Designing a nanobody against holo-[acyl-carrier-protein] synthase

The target was holo-[acyl-carrier-protein] synthase from Hydrogenibacillus.

Target sequence: MIVGVGIDLVDQARLARLLERRPRFIERVLTPAERAALPAEGRRRLEFISGRFAAKEALAKAFGTGIGGRFSFQDISLLPGPGGRPAVRAEGDRLKAALGAPGDVRIHVAISHERSHTVAVAIVERWSSAPRLDIDMG

Starting nanobody, numbered sequentially along the chain: QVQLVESGGALVQPGGSLRLSCAASGFTFRPISERWYRQAPGKEREWVAGMSSISPSPSYEDSVKGRFTISRDDARNTVYLQMNSLKPEDTAVYYCNVYDEDDYWGQGTQVTVSS

Co-folded model of the target and the binder:
């Protein structure tokens, strides 16, 4: 059962300007694991940062109900996965505790870049012992 | 010392309007994201509206679209939620959430819509 859906849109030019004024933005938004995968420069770097920010904002909206009272950018990593699809990983126990028992909740994220904007969609579902109806194999 | 001071919650009749305020202090820069959540009795807290310094426009939960408007006054570092055409289903404690280095939450303000 889908518990929530979130979407977020980021203006890449606004992000570029913010990065000039806020040197700590990257450290605040990206986890250490994400920073290790961060492209060194150029459009790919901007899209990487934009995508993770948009995805985490979308996920916060999808959770709607709060995550044990907290959800921060450091509680989740979006890492390159098989086939280039972002793989979602919980960091530490805060997000896991908010979600209850492991394996009851699944998170799906899609990120798309247009020339000037980034969009992310997040879907949170809670599954039962019944067969899964989505195509997310893992 | 980061502080969020919420105000504006009240008892109103259906169809009425309220404006909630969340005054933020103790931030060096404008916060990255500002959000409103609400929690009705016996329900989980739900996201209502949000904005950020890098989003092109505010976003809203479907049930409040067209009725609620999030905005901010940069000079006062204050976030507002204008609530129009209020319904009994909007009855909840409304929470301001501000993200900068961490998530910060206000204590909540009660909105009651009842005839």
């Amino acid at each position: 059962m889908i518990v929530g859906v979130g979407i977020d849109l980021v203006d890449q030019a606004r992000l570029a300007r913010l990065l000039e004024r806020r040197p700590r933005f990257i450290e605040r938004v990206l986890t250490p694991a994400e920073r290790a995968a961060l492209p060194a420069e150029g459009r790919r770097r901007l899209e990487f940062i934009s995508g993770r920010f948009a995805a985490k904002e979308a996920l916060a909206k999808a959770f709607g109900t709060g995550i044990g009272g907290r959800f921060s950018f450091q509680d989740i990593s979006l890492l390159p996965g098989p086939g280039g699809r972002p793989a979602v990983r919980a960091e530490g126990d805060r997000l896991k505790a908010a979600l209850g028992a492991p394996g009851d909740v699944r998170i799906h994220v899609a990120i798309s870049h247009e020339r000037s904007h980034t969009v992310a969609v997040a879907i949170v579902e809670r599954w039962s012992s019944a067969p899964r109806l989505d195509i997310d194999m893992g | 010392q980061v502080q969020l001071v919420e105000s504006g919650g009240a008892l109103v009749q259906p169809g009425g309007s309220l404006r909630l305020s969340c005054a933020a202090s103790g931030f060096t820069f404008r916060p990255i994201s500002e959000r409103w959540y609400r929690q009705a009795p016996g329900k989980e807290r739900e996201w209502v509206a949000g904005m950020s310094s890098i989003s092109p426009s505010p976003s809203y939960e479907d049930s409040v679209k067209g009725r609620f408007t999030i905005s901010r006054d940069d000079a006062r570092n204050t976030v507002y939620l204008q609530m129009n055409s209020l319904k009994p289903e909007d009855t909840a404690v409304y929470y301001c959430n501000v993200y900068d280095e961490d998530d910060y939450w206000g204590q909540g303000t009660q909105v009651t819509v009842s005839s």

All structures and binding effects described here were computed, and none was measured.

Round 1 tested P56L in the binder's CDR2, where proline lay against the target's strand residues L9 and V10. The predicted outcome for engagement of the target was an improvement, and the variant became the working design. The leucine touched target L9 and H117 and formed a backbone-to-backbone hydrogen bond with L9. Proline lacks an amide hydrogen, so replacing it probably let the loop pair with the strand. The binder also repositioned, bringing its framework residues Y37 and W47 onto target G68 and giving up its R35 salt bridge to target E57.

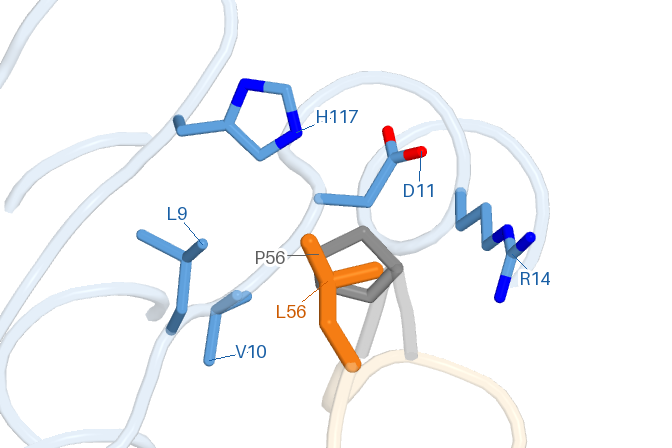
P56L with target L9, V10, D11, R14 and H117, showing the old side chain in gray, the new one in orange and target residues in blue. The close-ups each come from a single predicted structure, whose polar contacts are dashed; the description keeps to bonds found in a majority of the models.

Round 2 made P58W, at a CDR2 proline that only grazed target K61. Predicted affinity was reduced, and the mutation was dropped. The tryptophan found no lasting partner, and binder W47 lost contact with target G68 and G69. The bulky ring may have disturbed the loop while adding nothing to the interface.

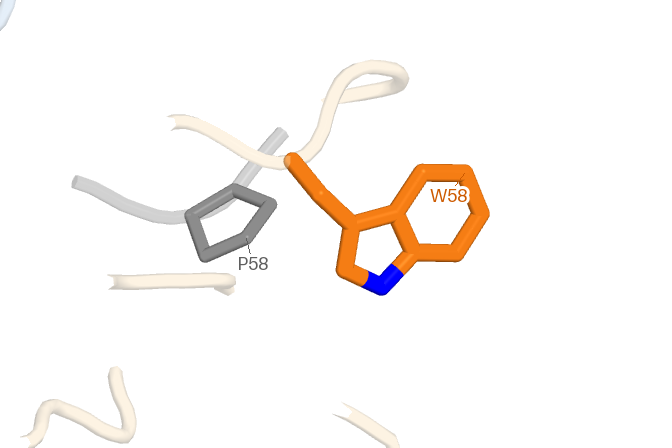
P58W, with no target residue near enough to be drawn.

Round 3 combined S55K/Y99F/D100E. In CDR2, S55 hydrogen-bonded to target D8; in CDR3, Y99 rested on target R28 and D100 formed a salt bridge with target R22. The variant was predicted to bind less avidly than the working design and was set aside. F99 touched target R28, V29 and F73, and E100 kept the salt bridge. K55 paired with target D8 and E57 but also approached K61, so repulsion may have contributed, although no mutation could be singled out.

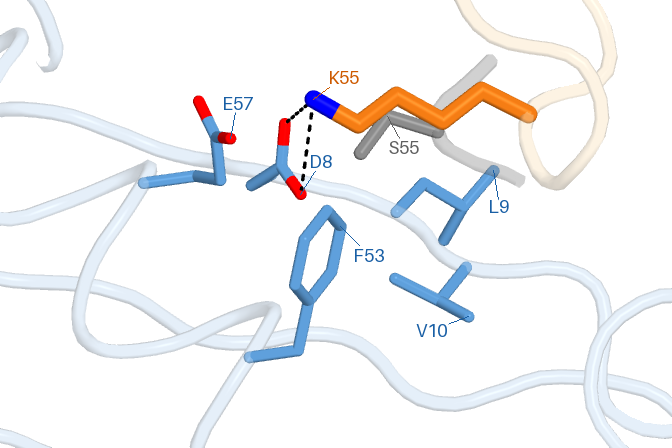
S55K with target D8, L9, V10, F53 and E57.

Round 4 tried R30S in CDR1, where the arginine made a backbone hydrogen bond with target R22. Tighter binding was computed, and R30S joined P56L in the working design. Serine kept that bond, while binder I32 gained contact with target R28 and V29. Removing a positive charge beside an arginine-rich surface plausibly helped in this setting.

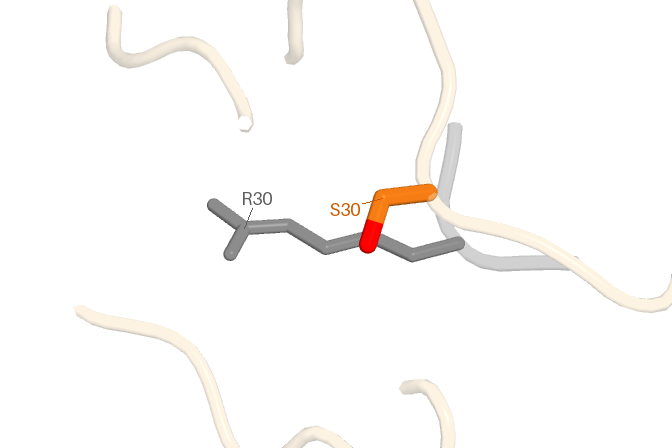
R30S, with no target residue within drawing range.

Round 5 tested L56R, replacing the leucine that paired with the backbone of target L9 and touched L9 and H117. In predicted binding, the advantage went to the working design. Arginine preserved the backbone bond and added a salt bridge to target D11, but it lost H117 and sat near target R14. The new ion pair apparently did not repay the lost packing and the nearby positive charge.

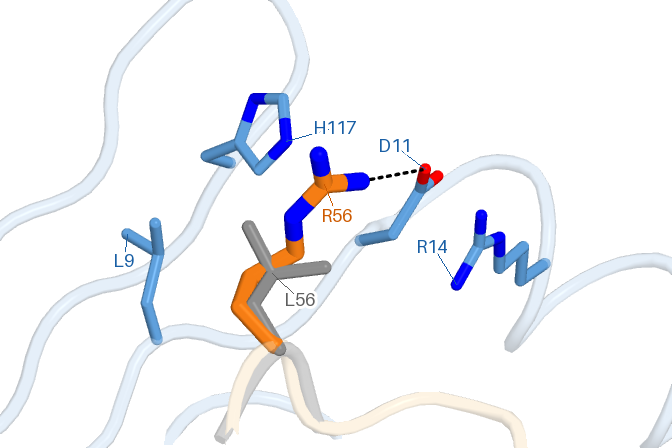
L56R with target L9, D11, R14 and H117.

Round 6 changed the same leucine back to proline with L56P. The predicted outcome for engagement was a large loss, so leucine stayed. Proline still touched target L9, but the backbone bond and the H117 contact disappeared, and the binder settled differently. This mirrored round 1 and supported the inference that position 56 needs a free backbone amide.

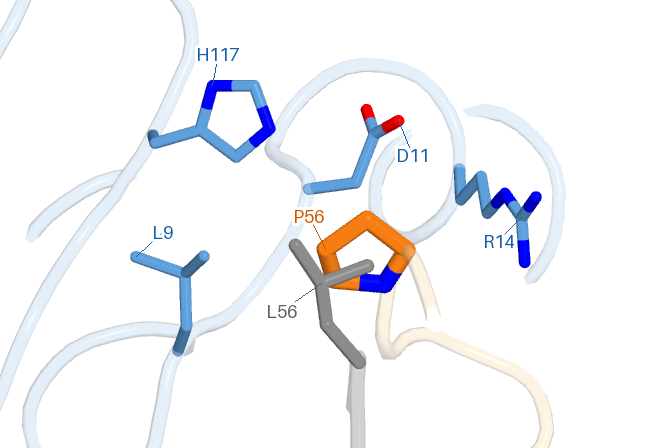
L56P with target L9, D11, R14 and H117.

Round 7 combined S55I/S59Y/Y99V. Binder S55 bonded to target D8, S59 lay against target K61, and Y99 touched target R28 and F73 while hydrogen-bonding to the R28 backbone. Predicted affinity was greatly reduced, and all three were discarded. Y59 reached target D8 and the L9 backbone, but I55 put a nonpolar group against the acidic D8 and E57, and V99 retained only F73. Either of the last two could have been costly, though a change in the binder's placement further blurred the cause.

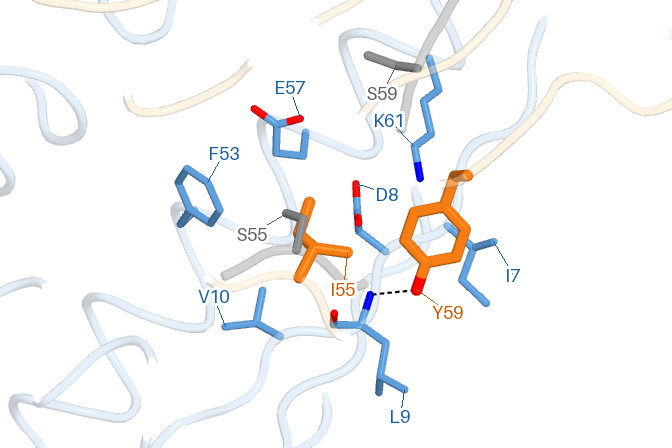
S55I and S59Y with target I7, D8, L9, V10, F53, E57 and K61.

Round 8 tested Y99F alone, removing the hydroxyl from the ring that sat against target R28 and F73 and bonded to the R28 backbone. The variant was predicted to bind about as well as the working design, which kept its tyrosine. Phenylalanine lost the hydrogen bond but held both packing contacts. The hydroxyl therefore seemed dispensable, and Y99F became a less likely explanation for round 3.

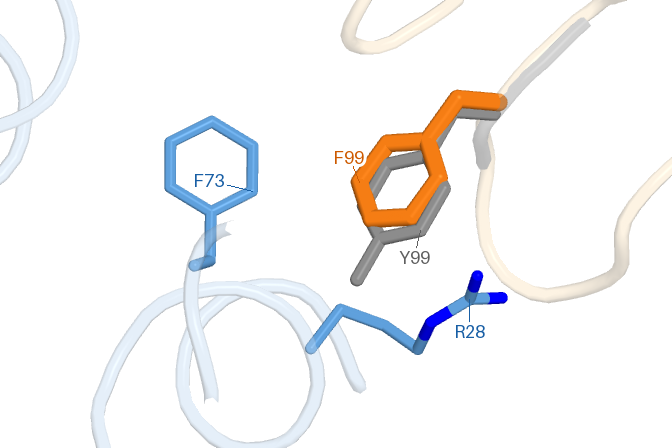
Y99F with target R28 and F73.

Round 9 made S30Y/R35K/S57R. Binder S30 had its backbone bond with target R22, R35 brushed target I67, G68, S72 and F73, and S57 hydrogen-bonded to target K61. Weaker binding was computed, and the working design stood. Y30 kept the backbone bond, K35 remained peripheral, and R57 only skimmed target D8 and K61. Trading a lysine's hydrogen-bond partner for another cation was a plausible cost, but it was not tested separately.

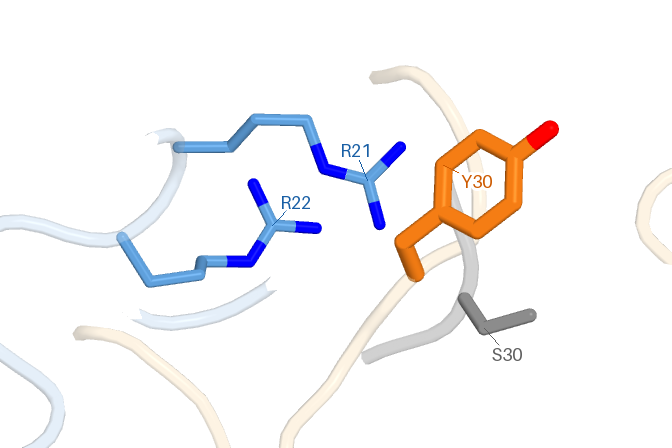
S30Y with target R21 and R22.

Round 10 tried D103S, at a CDR3 aspartate that formed a salt bridge with target R28. Predicted binding favored the working design by a wide margin. Serine made no stable contact with the target, and binder I32 also slipped away from R28. As a single mutation, this gave good reason to think that a negative charge facing R28 helped anchor CDR3.

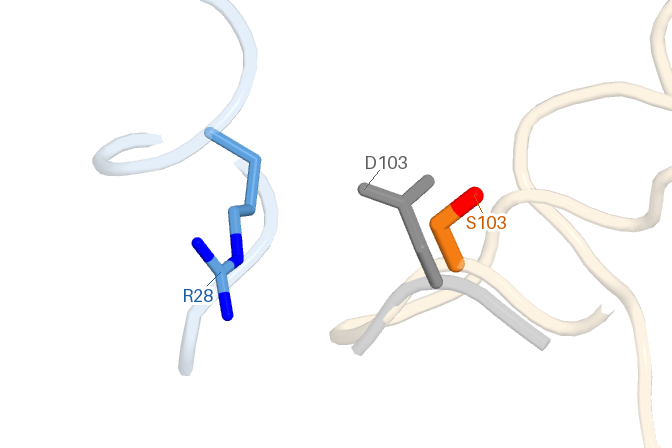
D103S with target R28.

Round 11 combined S30Y/I32W/D102Q. Binder S30 bonded to target R22 through the backbone, I32 nestled against target F25, R28 and V29, and D102 formed a salt bridge with target R24. The predicted outcome for engagement was a large loss, and nothing was carried forward. Both new rings reached target L18, but Q102 had no lasting partner, and CDR3 lost hydrogen bonds to target R24 and R28. The missing charge, crowding by the rings, or both may have displaced that loop.

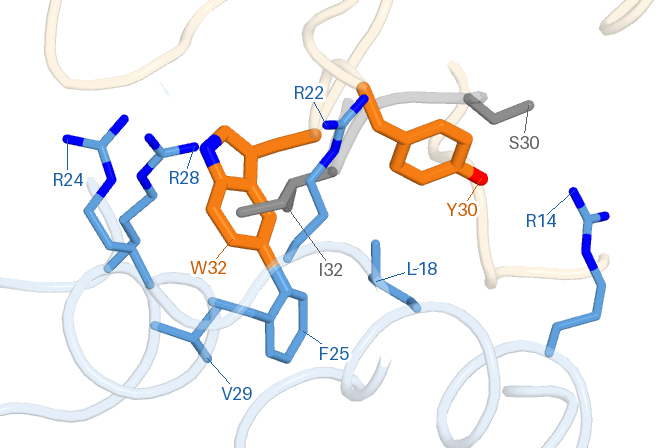
I32W and S30Y with target R14, L18, R22, R24, F25, R28 and V29.

Round 12 tested F29S in CDR1, where phenylalanine lay against target R21 and made a backbone hydrogen bond with R22. Predicted affinity fell sharply, so F29 was retained. Serine hydrogen-bonded to R22 but left R21 uncovered. An aromatic ring suits the long, flat-ended side chain of arginine, and this one may also have supported the shape of CDR1.

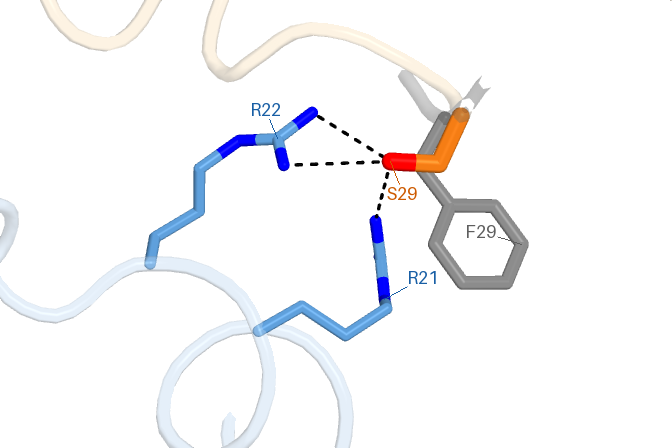
F29S with target R21 and R22.

Round 13 made S55N, at the serine that hydrogen-bonded to target D8. The variant was predicted to bind far less avidly than the working design and was rejected. Asparagine still bonded to D8, and the only evident loss was the distant backbone bond between binder F29 and target R22, so the contacts did not explain so large a drop. A tight space would fit this result and those with lysine and isoleucine at the same position.

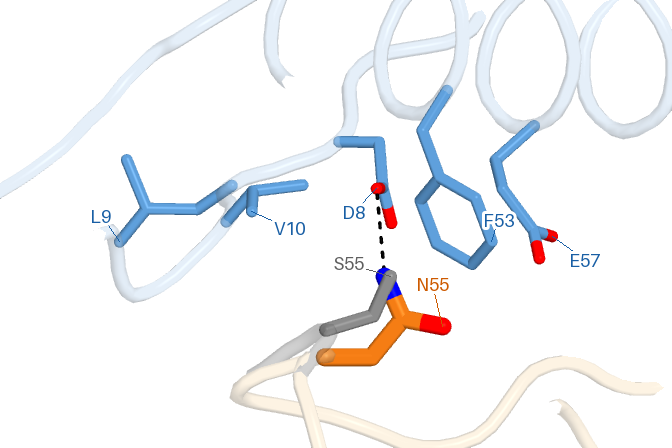
S55N with target D8, L9, V10, F53 and E57.

Round 14 combined I32M/P58G/Y99K. Binder I32 touched target F25, R28 and V29, P58 grazed target K61, and Y99 held target R28 and F73. Much weaker binding was computed, and the working design was unchanged. M32 traded F25 and V29 for F73, G58 stayed marginal, and K99 left both of its partners and merely brushed target G68. Lost hydrophobic packing and a looser CDR2 were both possible causes.

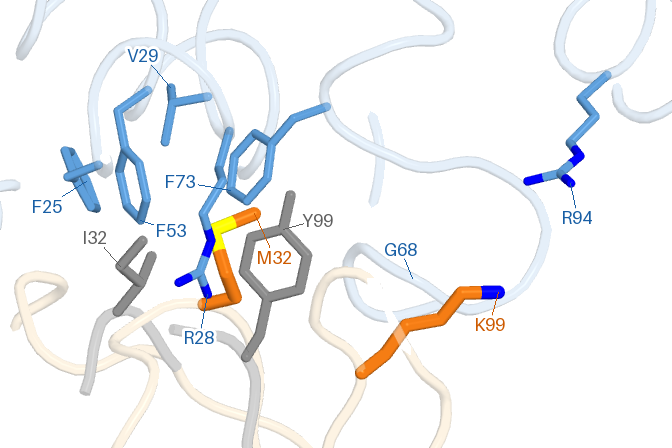
I32M and Y99K with target F25, R28, V29, F53, G68, F73 and R94.

Round 15 made S30R/S52W/S53Y. Binder S30 had its backbone bond with target R22, while in CDR2, S52 touched target F53 and S53 made a backbone hydrogen bond with target R14. In predicted binding, the advantage went to the variant, which became the working design. W52 lay against target F53, E57, I67 and F73 and hydrogen-bonded to E57. Y53 kept its backbone bond and added packing against target R14 and L18. R30 now bonded to target R21 through the backbone and sat near the positive R14. Since serine had been favored there in round 4, the rings probably supplied the gain by filling space left empty before, but neither was tested alone.

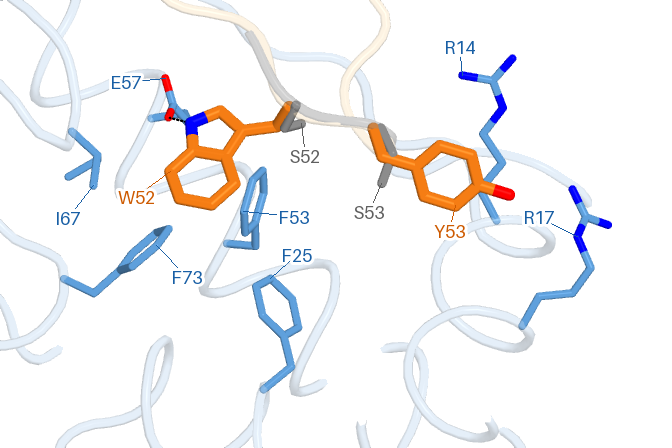
S52W and S53Y with target R14, R17, F25, F53, E57, I67 and F73.

That variant was the best overall. It differed from the start by S52W/S53Y/P56L, with position 30 back at arginine, and was predicted to bind far better, through a confidently modelled interface.

Final nanobody: QVQLVESGGALVQPGGSLRLSCAASGFTFRPISERWYRQAPGKEREWVAGMWYISLSPSYEDSVKGRFTISRDDARNTVYLQMNSLKPEDTAVYYCNVYDEDDYWGQGTQVTVSS

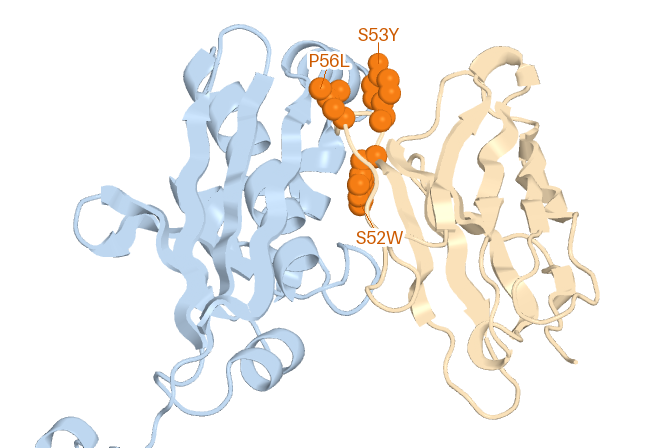
The final complex, with the target in pale blue, the binder in pale orange and side chains that differ from the start as orange spheres.

For this target, the predictions favor a CDR2 that pairs with the strand at L9 and D11 and fills the hydrophobic surface beside it. On the binder, that means leucine with a free backbone amide at 56, a small serine at 55 facing target D8, and isoleucine at 54 among target V10, L15, L18, F25 and F53. Aromatic residues at 52 and 53 are favored as a pair, with their separate contributions unknown.

Along the target's arginine-rich stretch from R21 to R28, the predictions favor binder rings at 29 and 99, with tyrosine or phenylalanine serving at 99, and an acidic CDR3, most clearly D103 opposite target R28. The binder's framework residues Y37 and W47 complete the modelled interface at the target loop around G68.

The predictions disfavor proline or arginine at binder position 56, larger side chains at 55, tryptophan at 58, and loss of the ring at 29 or the charge at 103. They also give reason for caution about placing positive charge near target R14 or K61, even where it forms a new salt bridge.